Design review: a minibinder for molybdopterin converting factor 2, subunit 1

The target is molybdopterin converting factor 2 (subunit 1) from Legionellaceae.

Target sequence: MYEYQLIEFSSERKEIQLVSNKSNLQQILAEFYKEKYEQLFDEEGCSKGYISVFINSKQMTSTKDITLRSNDEICIVASISGG

Starting binder sequence: MSIREFIREFMREKGAIEVRVFEPEEELEEADGAASVLIFRDPDGNEIVLLLRRVDGVSYVVIMIYDEEGRLIAESIARSREELERRLRELLAQ

Computed backbone of the complex, before any changes:
């Protein structure tokens, strides 16, 4: 099992520990967001226009083919104002 | 002075401390779609999140302020340094 930290800046500031047997970023986020995953990302794993994704403080433009290690940090910034 | 330098100077004058920085990867710097985030904590415990984005050649800053409980208490957008200063002064009035 792997452990990840998820920080989400949206209508709330949330910080959540994720536990998963997956190491692929797309699979980790799909597991957590479930049906909401398709609202945030397209089929190629690219974030939709108001979503910014950072892994260990560095921006990622797609969740596809990204492998995380235990204790990696995922930050998602969801701005309603068009950011 | 760059927008980042302006933000850091402004926040220092308000007594806020920079606590996190998120950067684009080297390949994305200056590219369309690049984003960075500067996060400050003010003396009242609020978290001030500044999302700097470049989209279609247009740069802008989204301002998000969260209270100690993590609730979003203000959100604004600025498309120039002058507008950014105005928004910040309104939101962080002393």
């Amino acid at each position: 099992m792997y452990e990840y930290q998820l920080i989400e800046f949206s209508s709330e500031r949330k910080e959540i520990q994720l536990v998963s047997n997956k190491s692929n970023l797309q699979q980790i986020l799909a597991e957590f967001y479930k049906e909401k995953y398709e609202q945030l990302f397209d089929e190629e794993g690219c974030s939709k226009g108001y979503i910014s994704v950072f892994i260990n403080s560095k921006q990622m433009t797609s969740t596809k083919d990204i492998t995380l290690r235990s204790n990696d940090e995922i930050c998602i910034v969801a701005s309603i104002s068009g950011g | 002075m760059s927008i980042r330098e302006f933000i850091r100077e402004f926040m220092r004058e308000k007594g806020a401390i920079e606590v996190r920085v998120f950067e684009p990867e080297e390949e994305l710097e200056e590219a369309d779609g690049a984003a960075s985030v500067l996060i400050f904590r003010d003396p009242d415990g609020n978290e001030i999140v500044l999302l700097l984005r470049r989209v279609d050649g247009v740069s802008y800053v989204v301002i998000m302020i969260y209270d100690e409980e993590g609730r979003l208490i203000a959100e604004s957008i600025a498309r120039s340094r002058e507008e950014l200063e105005r928004r910040l002064r309104e939101l962080l009035a002393q």

All structures and effects on binding described here are computed estimates, and none has been tested by experiment.

1. Gly33Tyr leaves predicted binding about the same as in the starting design, which remains the parent, the best design so far on which each candidate is built. Binder position 33, in strand 2, hydrogen bonds to target Gln59 through its backbone, and tyrosine does this just as glycine does. The new ring finds no partner on the target, which probably explains the indifference. Elsewhere, binder Arg53 comes to rest against target Tyr50 without evident benefit.

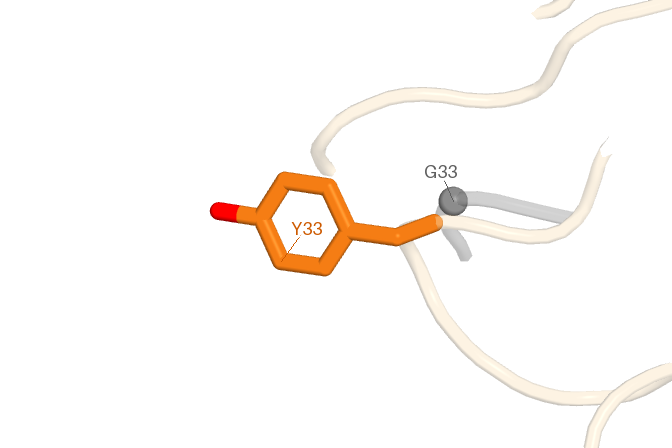
Gly33Tyr, with no target residue near enough to draw; in the close-ups the old side chain is gray, the new one orange and target residues blue. The close-ups each come from a single predicted structure, whose polar contacts are dashed; the description keeps to bonds found in a majority of the models.

2. Ala35Leu gives a much poorer predicted binder and is dropped. Like the alanine, this strand 2 leucine makes a backbone hydrogen bond to target Gln59, and it adds hydrophobic contact with target Phe54 and Val77. However, binder Arg53 loses its hydrogen bond to the backbone of target Gly49, and binder Glu75 loses its bond to the backbone of target Ile80. The likely reading is that the larger side chain changes how the binder's sheet sits, costing more elsewhere than it gains locally.

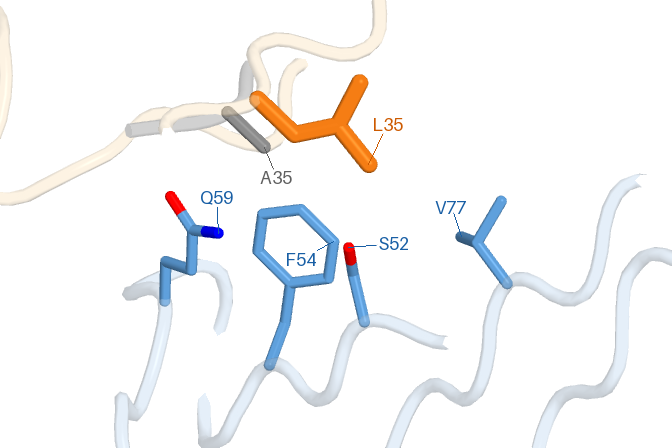
Ala35Leu beside target Ser52, Phe54, Gln59 and Val77.

3. With Phe22Val/Pro24Ser/Glu25Thr/Leu72Tyr, the modelled interaction gets much weaker, and the parent stays. In binder strand 1, Phe22 lies against target Phe54, Ser57 and Cys75, whereas the shorter valine no longer reaches Cys75. Loop positions 24 and 25 only graze the target before and after. In another loop, Tyr72 gives up the leucine's packing and backbone pairing with target Ser11 and leans on target Ile80. Binder Glu23 also loses its backbone hydrogen bonds to target Ser57 and Gln59, and binder Arg20 its bond to Ser57. This loosening of strand 1 plausibly outweighs new contacts by binder Leu51 and Arg53, though no one substitution can be blamed.

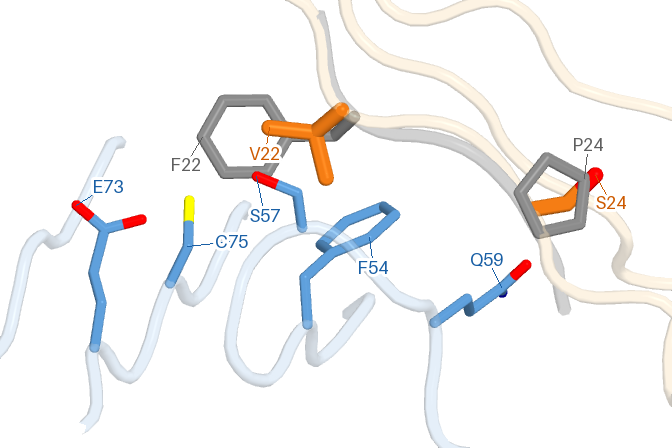
Phe22Val and Pro24Ser with target Phe54, Ser57, Gln59, Glu73 and Cys75.

4. Glu23Asp/Glu25Leu/Leu28Gln/Tyr60Lys is a better predicted binder and becomes the parent, carrying all four substitutions forward. Asp23 keeps the backbone pairing of strand 1 with target Ser57 and Gln59, and loop residue Leu25, like the glutamate, only brushes target Lys58 and Gln59. The other two substitutions reduce contact: loop residue Gln28 draws back from target Thr61, and Lys60 in strand 4 scarcely meets target Gly83, against which the tyrosine rested. The contacts do not explain the gain, and the credit belongs to the set as a whole.

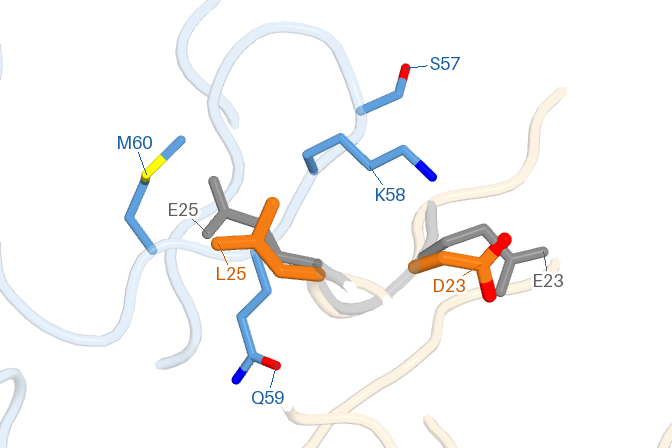
Glu23Asp and Glu25Leu alongside target Ser57, Lys58, Gln59 and Met60.

5. Phe22Asp/Glu47Gln/Tyr66Leu/Glu75Leu makes the modelled interaction far weaker and is discarded. The candidate has no reliable placement on the target, so only the parent's contacts can be read. There, binder Phe22 covers target Phe54 and Cys75, and binder Glu47 in strand 3 forms a salt bridge with target Arg13. Binder Tyr66 in strand 4 lies across target Phe9, Glu12 and Arg13 and hydrogen bonds to the Ser10 backbone, while binder Glu75 in strand 5 hydrogen bonds to the target's Ser79–Ser81 loop. The candidate puts a charge at a hydrophobic patch, neutralizes a salt bridge partner and removes hydrogen-bonding groups, probably too many losses at once.

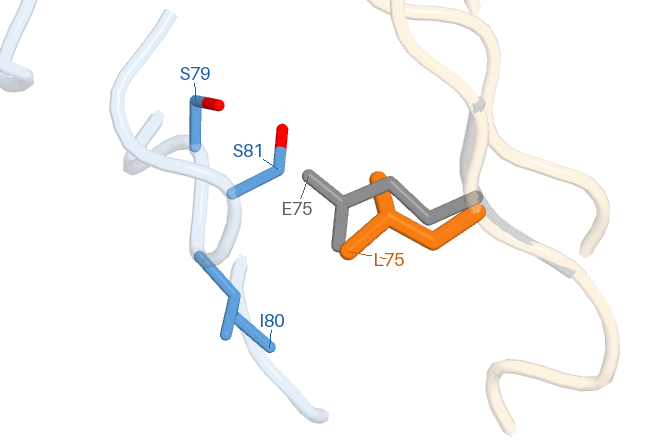
Glu75Leu near target Ser79, Ile80 and Ser81, with the candidate laid onto the parent's pose.

6. Glu90Arg makes no appreciable difference to predicted binding and is not kept. The position lies in binder helix 2, where neither side chain has lasting contact with the target. Even a charge reversal appears to matter little away from the interface.

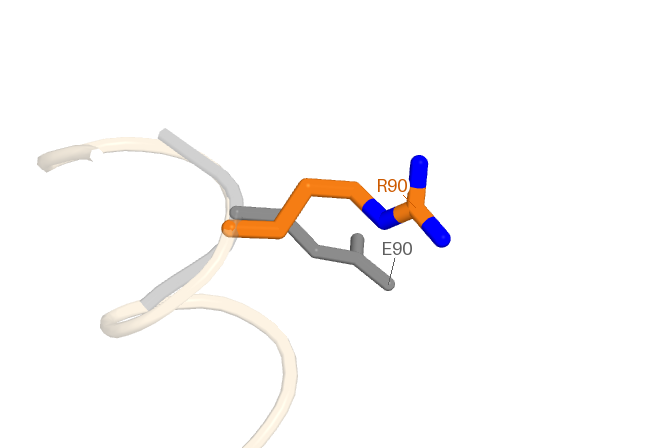
Glu90Arg, with no target residue within drawing range.

7. After Leu25Glu, the modelled interaction is essentially unchanged, so the parent keeps its leucine. The restored loop glutamate rests on target Gln59, makes a backbone hydrogen bond to it and also bonds to target Thr61, where the leucine made only glancing contact. Polar contacts at the rim compete with water and may therefore yield little. This reversal also suggests that Leu25 is not essential to the gain in candidate 4.

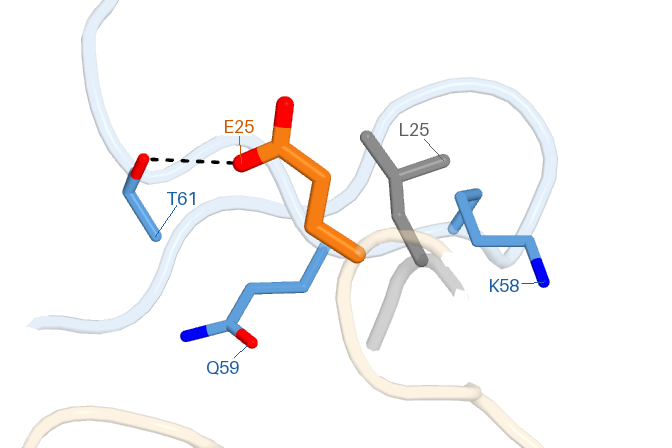
Leu25Glu next to target Lys58, Gln59 and Thr61.

8. Arg20His/Pro24Glu/Val62Met/Glu75Asp is a much poorer predicted binder and goes no further. In strand 1, His20 lacks the arginine's salt bridge to target Glu73 and its hydrogen bond to target Ser57. Asp75, shorter than glutamate, loses the hydrogen bonds to the target's Ser79–Ser81 loop. Glu24 gains contact with target Gln59, and Met62 in strand 4 trades target Gly83 for Tyr50 and Ser79. Meanwhile, binder Asp23 loses its backbone pairing with target Gln59, and binder Glu47 leaves target Phe9. The added packing seems unable to replace polar anchors at separate sites, although the individual effects are unresolved.

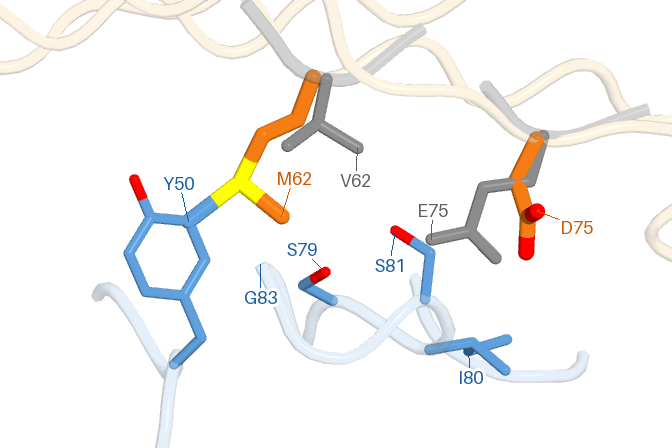
Glu75Asp and Val62Met with target Tyr50, Ser79, Ile80, Ser81 and Gly83.

9. Arg20Tyr weakens the modelled interaction, and the arginine stays. Tyrosine still hydrogen bonds to target Glu73, but it cannot form a salt bridge and does not bond to target Ser57. Binder Arg41 also comes near the like-charged target Arg13, while binder Lys60 and Tyr66 gain some packing. Together with the histidine in candidate 8, this suggests that target Glu73 prefers a positively charged partner to a neutral hydrogen bond donor.

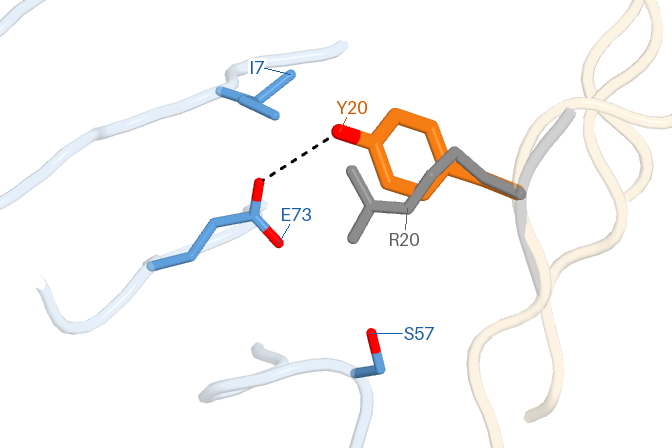
Arg20Tyr facing target Ile7, Ser57 and Glu73.

10. Phe22Met yields a better predicted binder, which takes over as the parent. Methionine touches the same target residues as phenylalanine: Phe54, Ser57 and Cys75. Its flexible, sulfur-containing chain may fit the aromatic ring and the cysteine more snugly while retaining the reach that valine lacked, though the contacts alone do not show why it is favored. Binder Arg20 loses its hydrogen bond to target Ser57 but keeps the salt bridge to target Glu73, which suggests the salt bridge is the more important of its interactions.

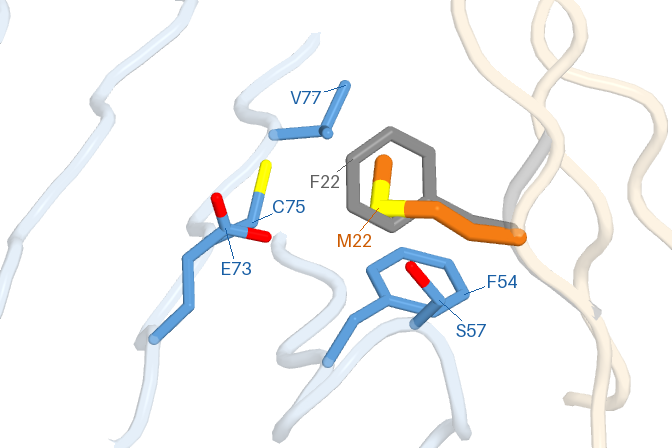
Phe22Met among target Phe54, Ser57, Glu73, Cys75 and Val77.

11. With Met64Glu, the modelled interaction gets weaker, and the substitution is rejected. The strand 4 methionine sits lightly against target Val77, Ala78 and Ser79. Glutamate also skims target Phe9 and Ile80, but finds no salt bridge or hydrogen bond, and binder Glu75 loses its bond to target Ser79. An unpaired charge in these largely hydrophobic surroundings is probably costly, even where direct contact is slight.

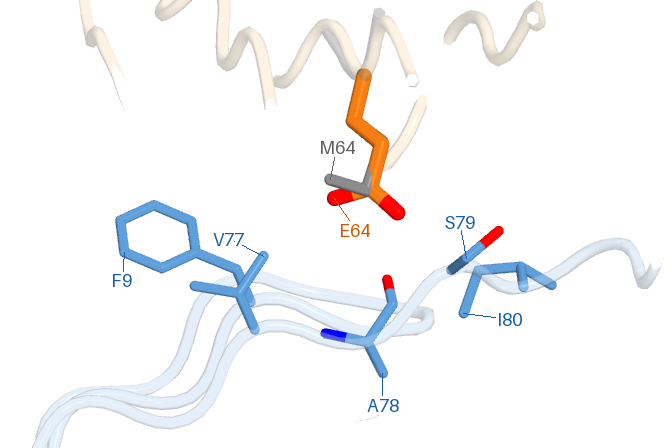
Met64Glu near target Phe9, Val77, Ala78, Ser79 and Ile80.

12. Pro24Ala/Glu47Arg/Leu51Phe/Met64Pro produces a far poorer predicted binder, leaving the parent in place. Ala24 remains peripheral, and Phe51 in strand 3 gains packing against target Phe9, Val77 and Ile80. Arg47 replaces the salt bridge to target Arg13 with a like-charge approach, although it pairs with target Glu15. Pro64 loses touch with the target and, lacking a backbone NH, may distort strand 4. Binder Arg53 and Leu72 gain hydrogen bonds to the target backbone, but binder Glu75 again loses target Ser79. Repulsion and strand distortion are both plausible causes and cannot be separated here.

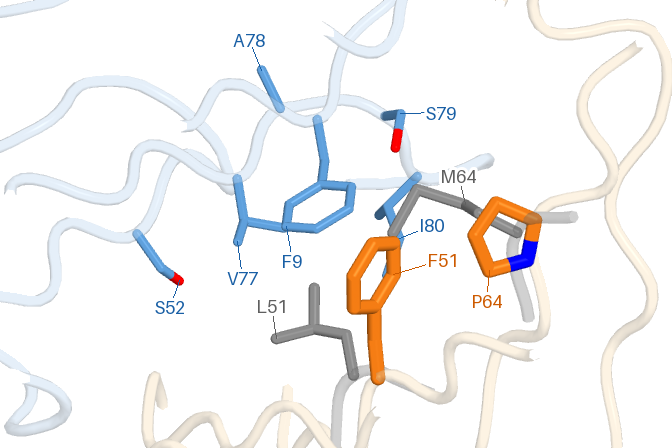
Leu51Phe and Met64Pro with target Phe9, Ser52, Val77, Ala78, Ser79 and Ile80.

13. For Arg20Lys/Val37Ala/Lys60Tyr/Glu75Asp, predicted binding holds about level, and the parent is retained. Lys20 preserves the salt bridge to target Glu73, consistent with charge being what matters there. Ala37 in strand 2 nearly loses the valine's contact with target Phe54, and Asp75 keeps only a hydrogen bond to target Ser81. In return, Tyr60 rests on target Gly83 and bonds to its backbone, binder Leu51 settles against target Phe54 and Val77, and binder Val62 meets target Ser79. These gains may offset the losses. Aspartate at 75 is thus tolerable in some settings and may not by itself account for candidate 8.

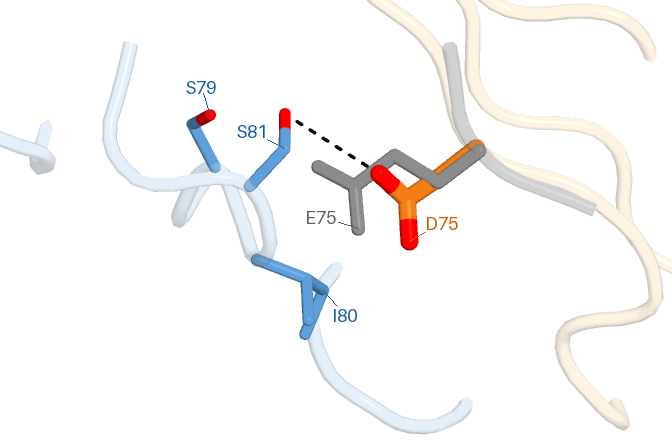
Glu75Asp beside target Ser79, Ile80 and Ser81.

14. Val55Gln has no clear effect on the modelled interaction and is not carried forward. Although the position is in binder strand 3, neither valine nor glutamine keeps contact with the target, so the added polar group has no evident partner there.

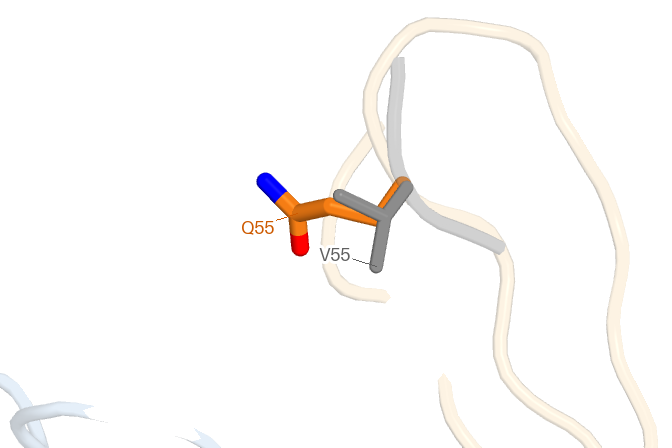
Val55Gln, with no target residue close enough to appear.

15. Lys60Arg is neither a better nor a poorer predicted binder, so the lysine remains. The faint contact of this binder position moves from target Gly83 to Gly82, and binder Val62 gains packing on target Ser79. These terminal glycines offer no side chain to grip, which may be why exchanging one long basic residue for another matters little.

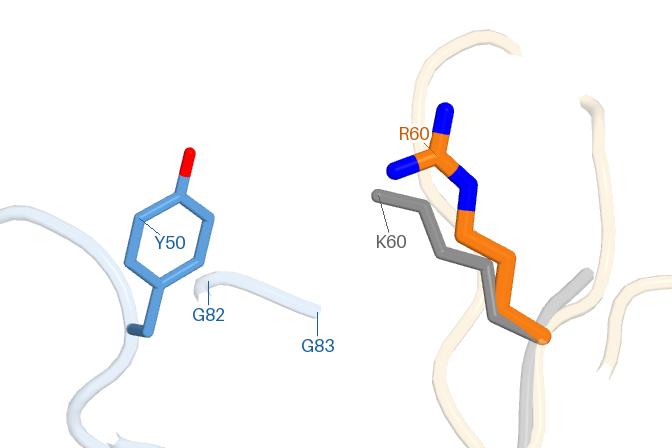
Lys60Arg near target Tyr50, Gly82 and Gly83.

16. Met22Arg/Ala35Gly/Leu51Glu/Ile77Val leaves the modelled interaction much weaker and is set aside. The binder shifts on the target, and Arg22 abandons target Phe54, Ser57 and Cys75 for Asn56. Glu51 hydrogen bonds to target Ser52 but brings a charge against target Phe54 and Val77. Gly35 still makes a backbone bond to target Gln59, and Val77 in binder strand 5 keeps the isoleucine's contact with target Ser81. Binder Asp23 loses its pairing with target Ser57 and Gln59, and binder Gly33 its bond to Gln59, while binder Arg53, Met64 and Leu72 gain contacts. Charges introduced around the hydrophobic patch may drive the shift, though neither is tested alone.

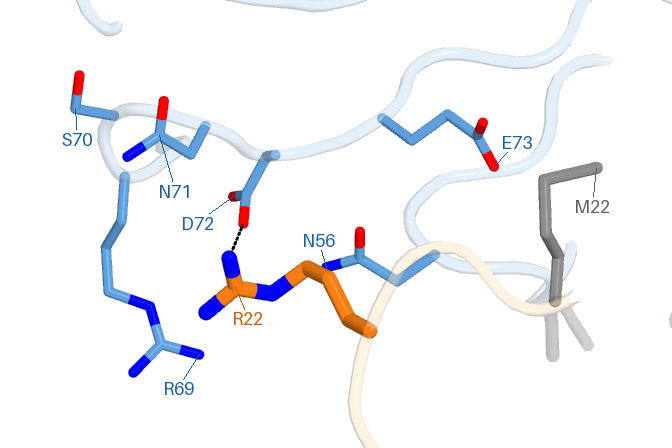
Met22Arg with target Asn56, Arg69, Ser70, Asn71, Asp72 and Glu73, with the parent laid onto the candidate's pose.

The best design overall is candidate 10, which differs from the start by Phe22Met/Glu23Asp/Glu25Leu/Leu28Gln/Tyr60Lys. It is a better predicted binder than the starting design, and its interface is modelled with confidence.

Final binder sequence: MSIREFIREFMREKGAIEVRVMDPLEEQEEADGAASVLIFRDPDGNEIVLLLRRVDGVSKVVIMIYDEEGRLIAESIARSREELERRLRELLAQ

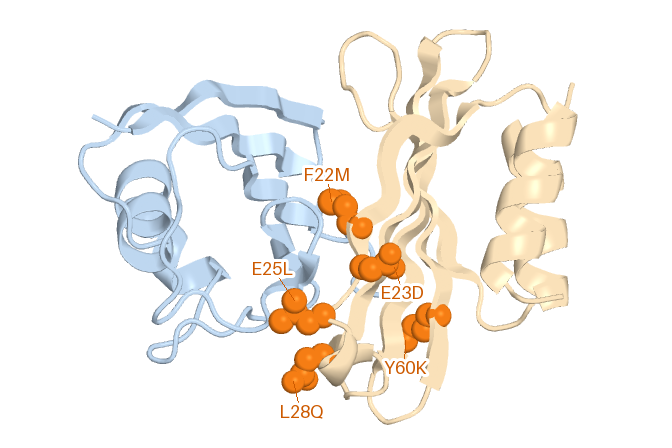
The whole final complex, with the target in pale blue, the binder in pale orange and side chains that differ from the start as orange spheres.

The predictions favor a binder whose first strand pairs, through the backbone at position 23, with target Ser57 and Gln59, supported by backbone bonds from positions 33 and 35. Beside this pairing, target Phe54 and Cys75 favor a long hydrophobic side chain at binder position 22, with methionine ahead of phenylalanine, and alanine is preferred to leucine at 35. Binder Val37 also covers target Phe54, while binder Ile39, Val49 and Tyr66 cover target Phe9.

Around these patches, the predictions favor a positive residue at binder position 20 for target Glu73, arginine or possibly lysine. The retained design also offers Glu47 to target Arg13, Tyr66 to the target's Ser10–Arg13 stretch and Glu75 to its Ser79–Ser81 loop, though these three are only ever changed in combination with others. Binder positions 25, 33, 55, 60 and 90 accept the single substitutions tried with little predicted effect. The changes to avoid are added bulk at 35, a neutral ring at 20 and an acid at 64, and, on the weaker evidence of combined substitutions, charges at 22 or 51, a positive residue at 47 and proline in strand 4. Added contacts are not predicted to help when they come at the expense of the backbone pairing or the polar anchors.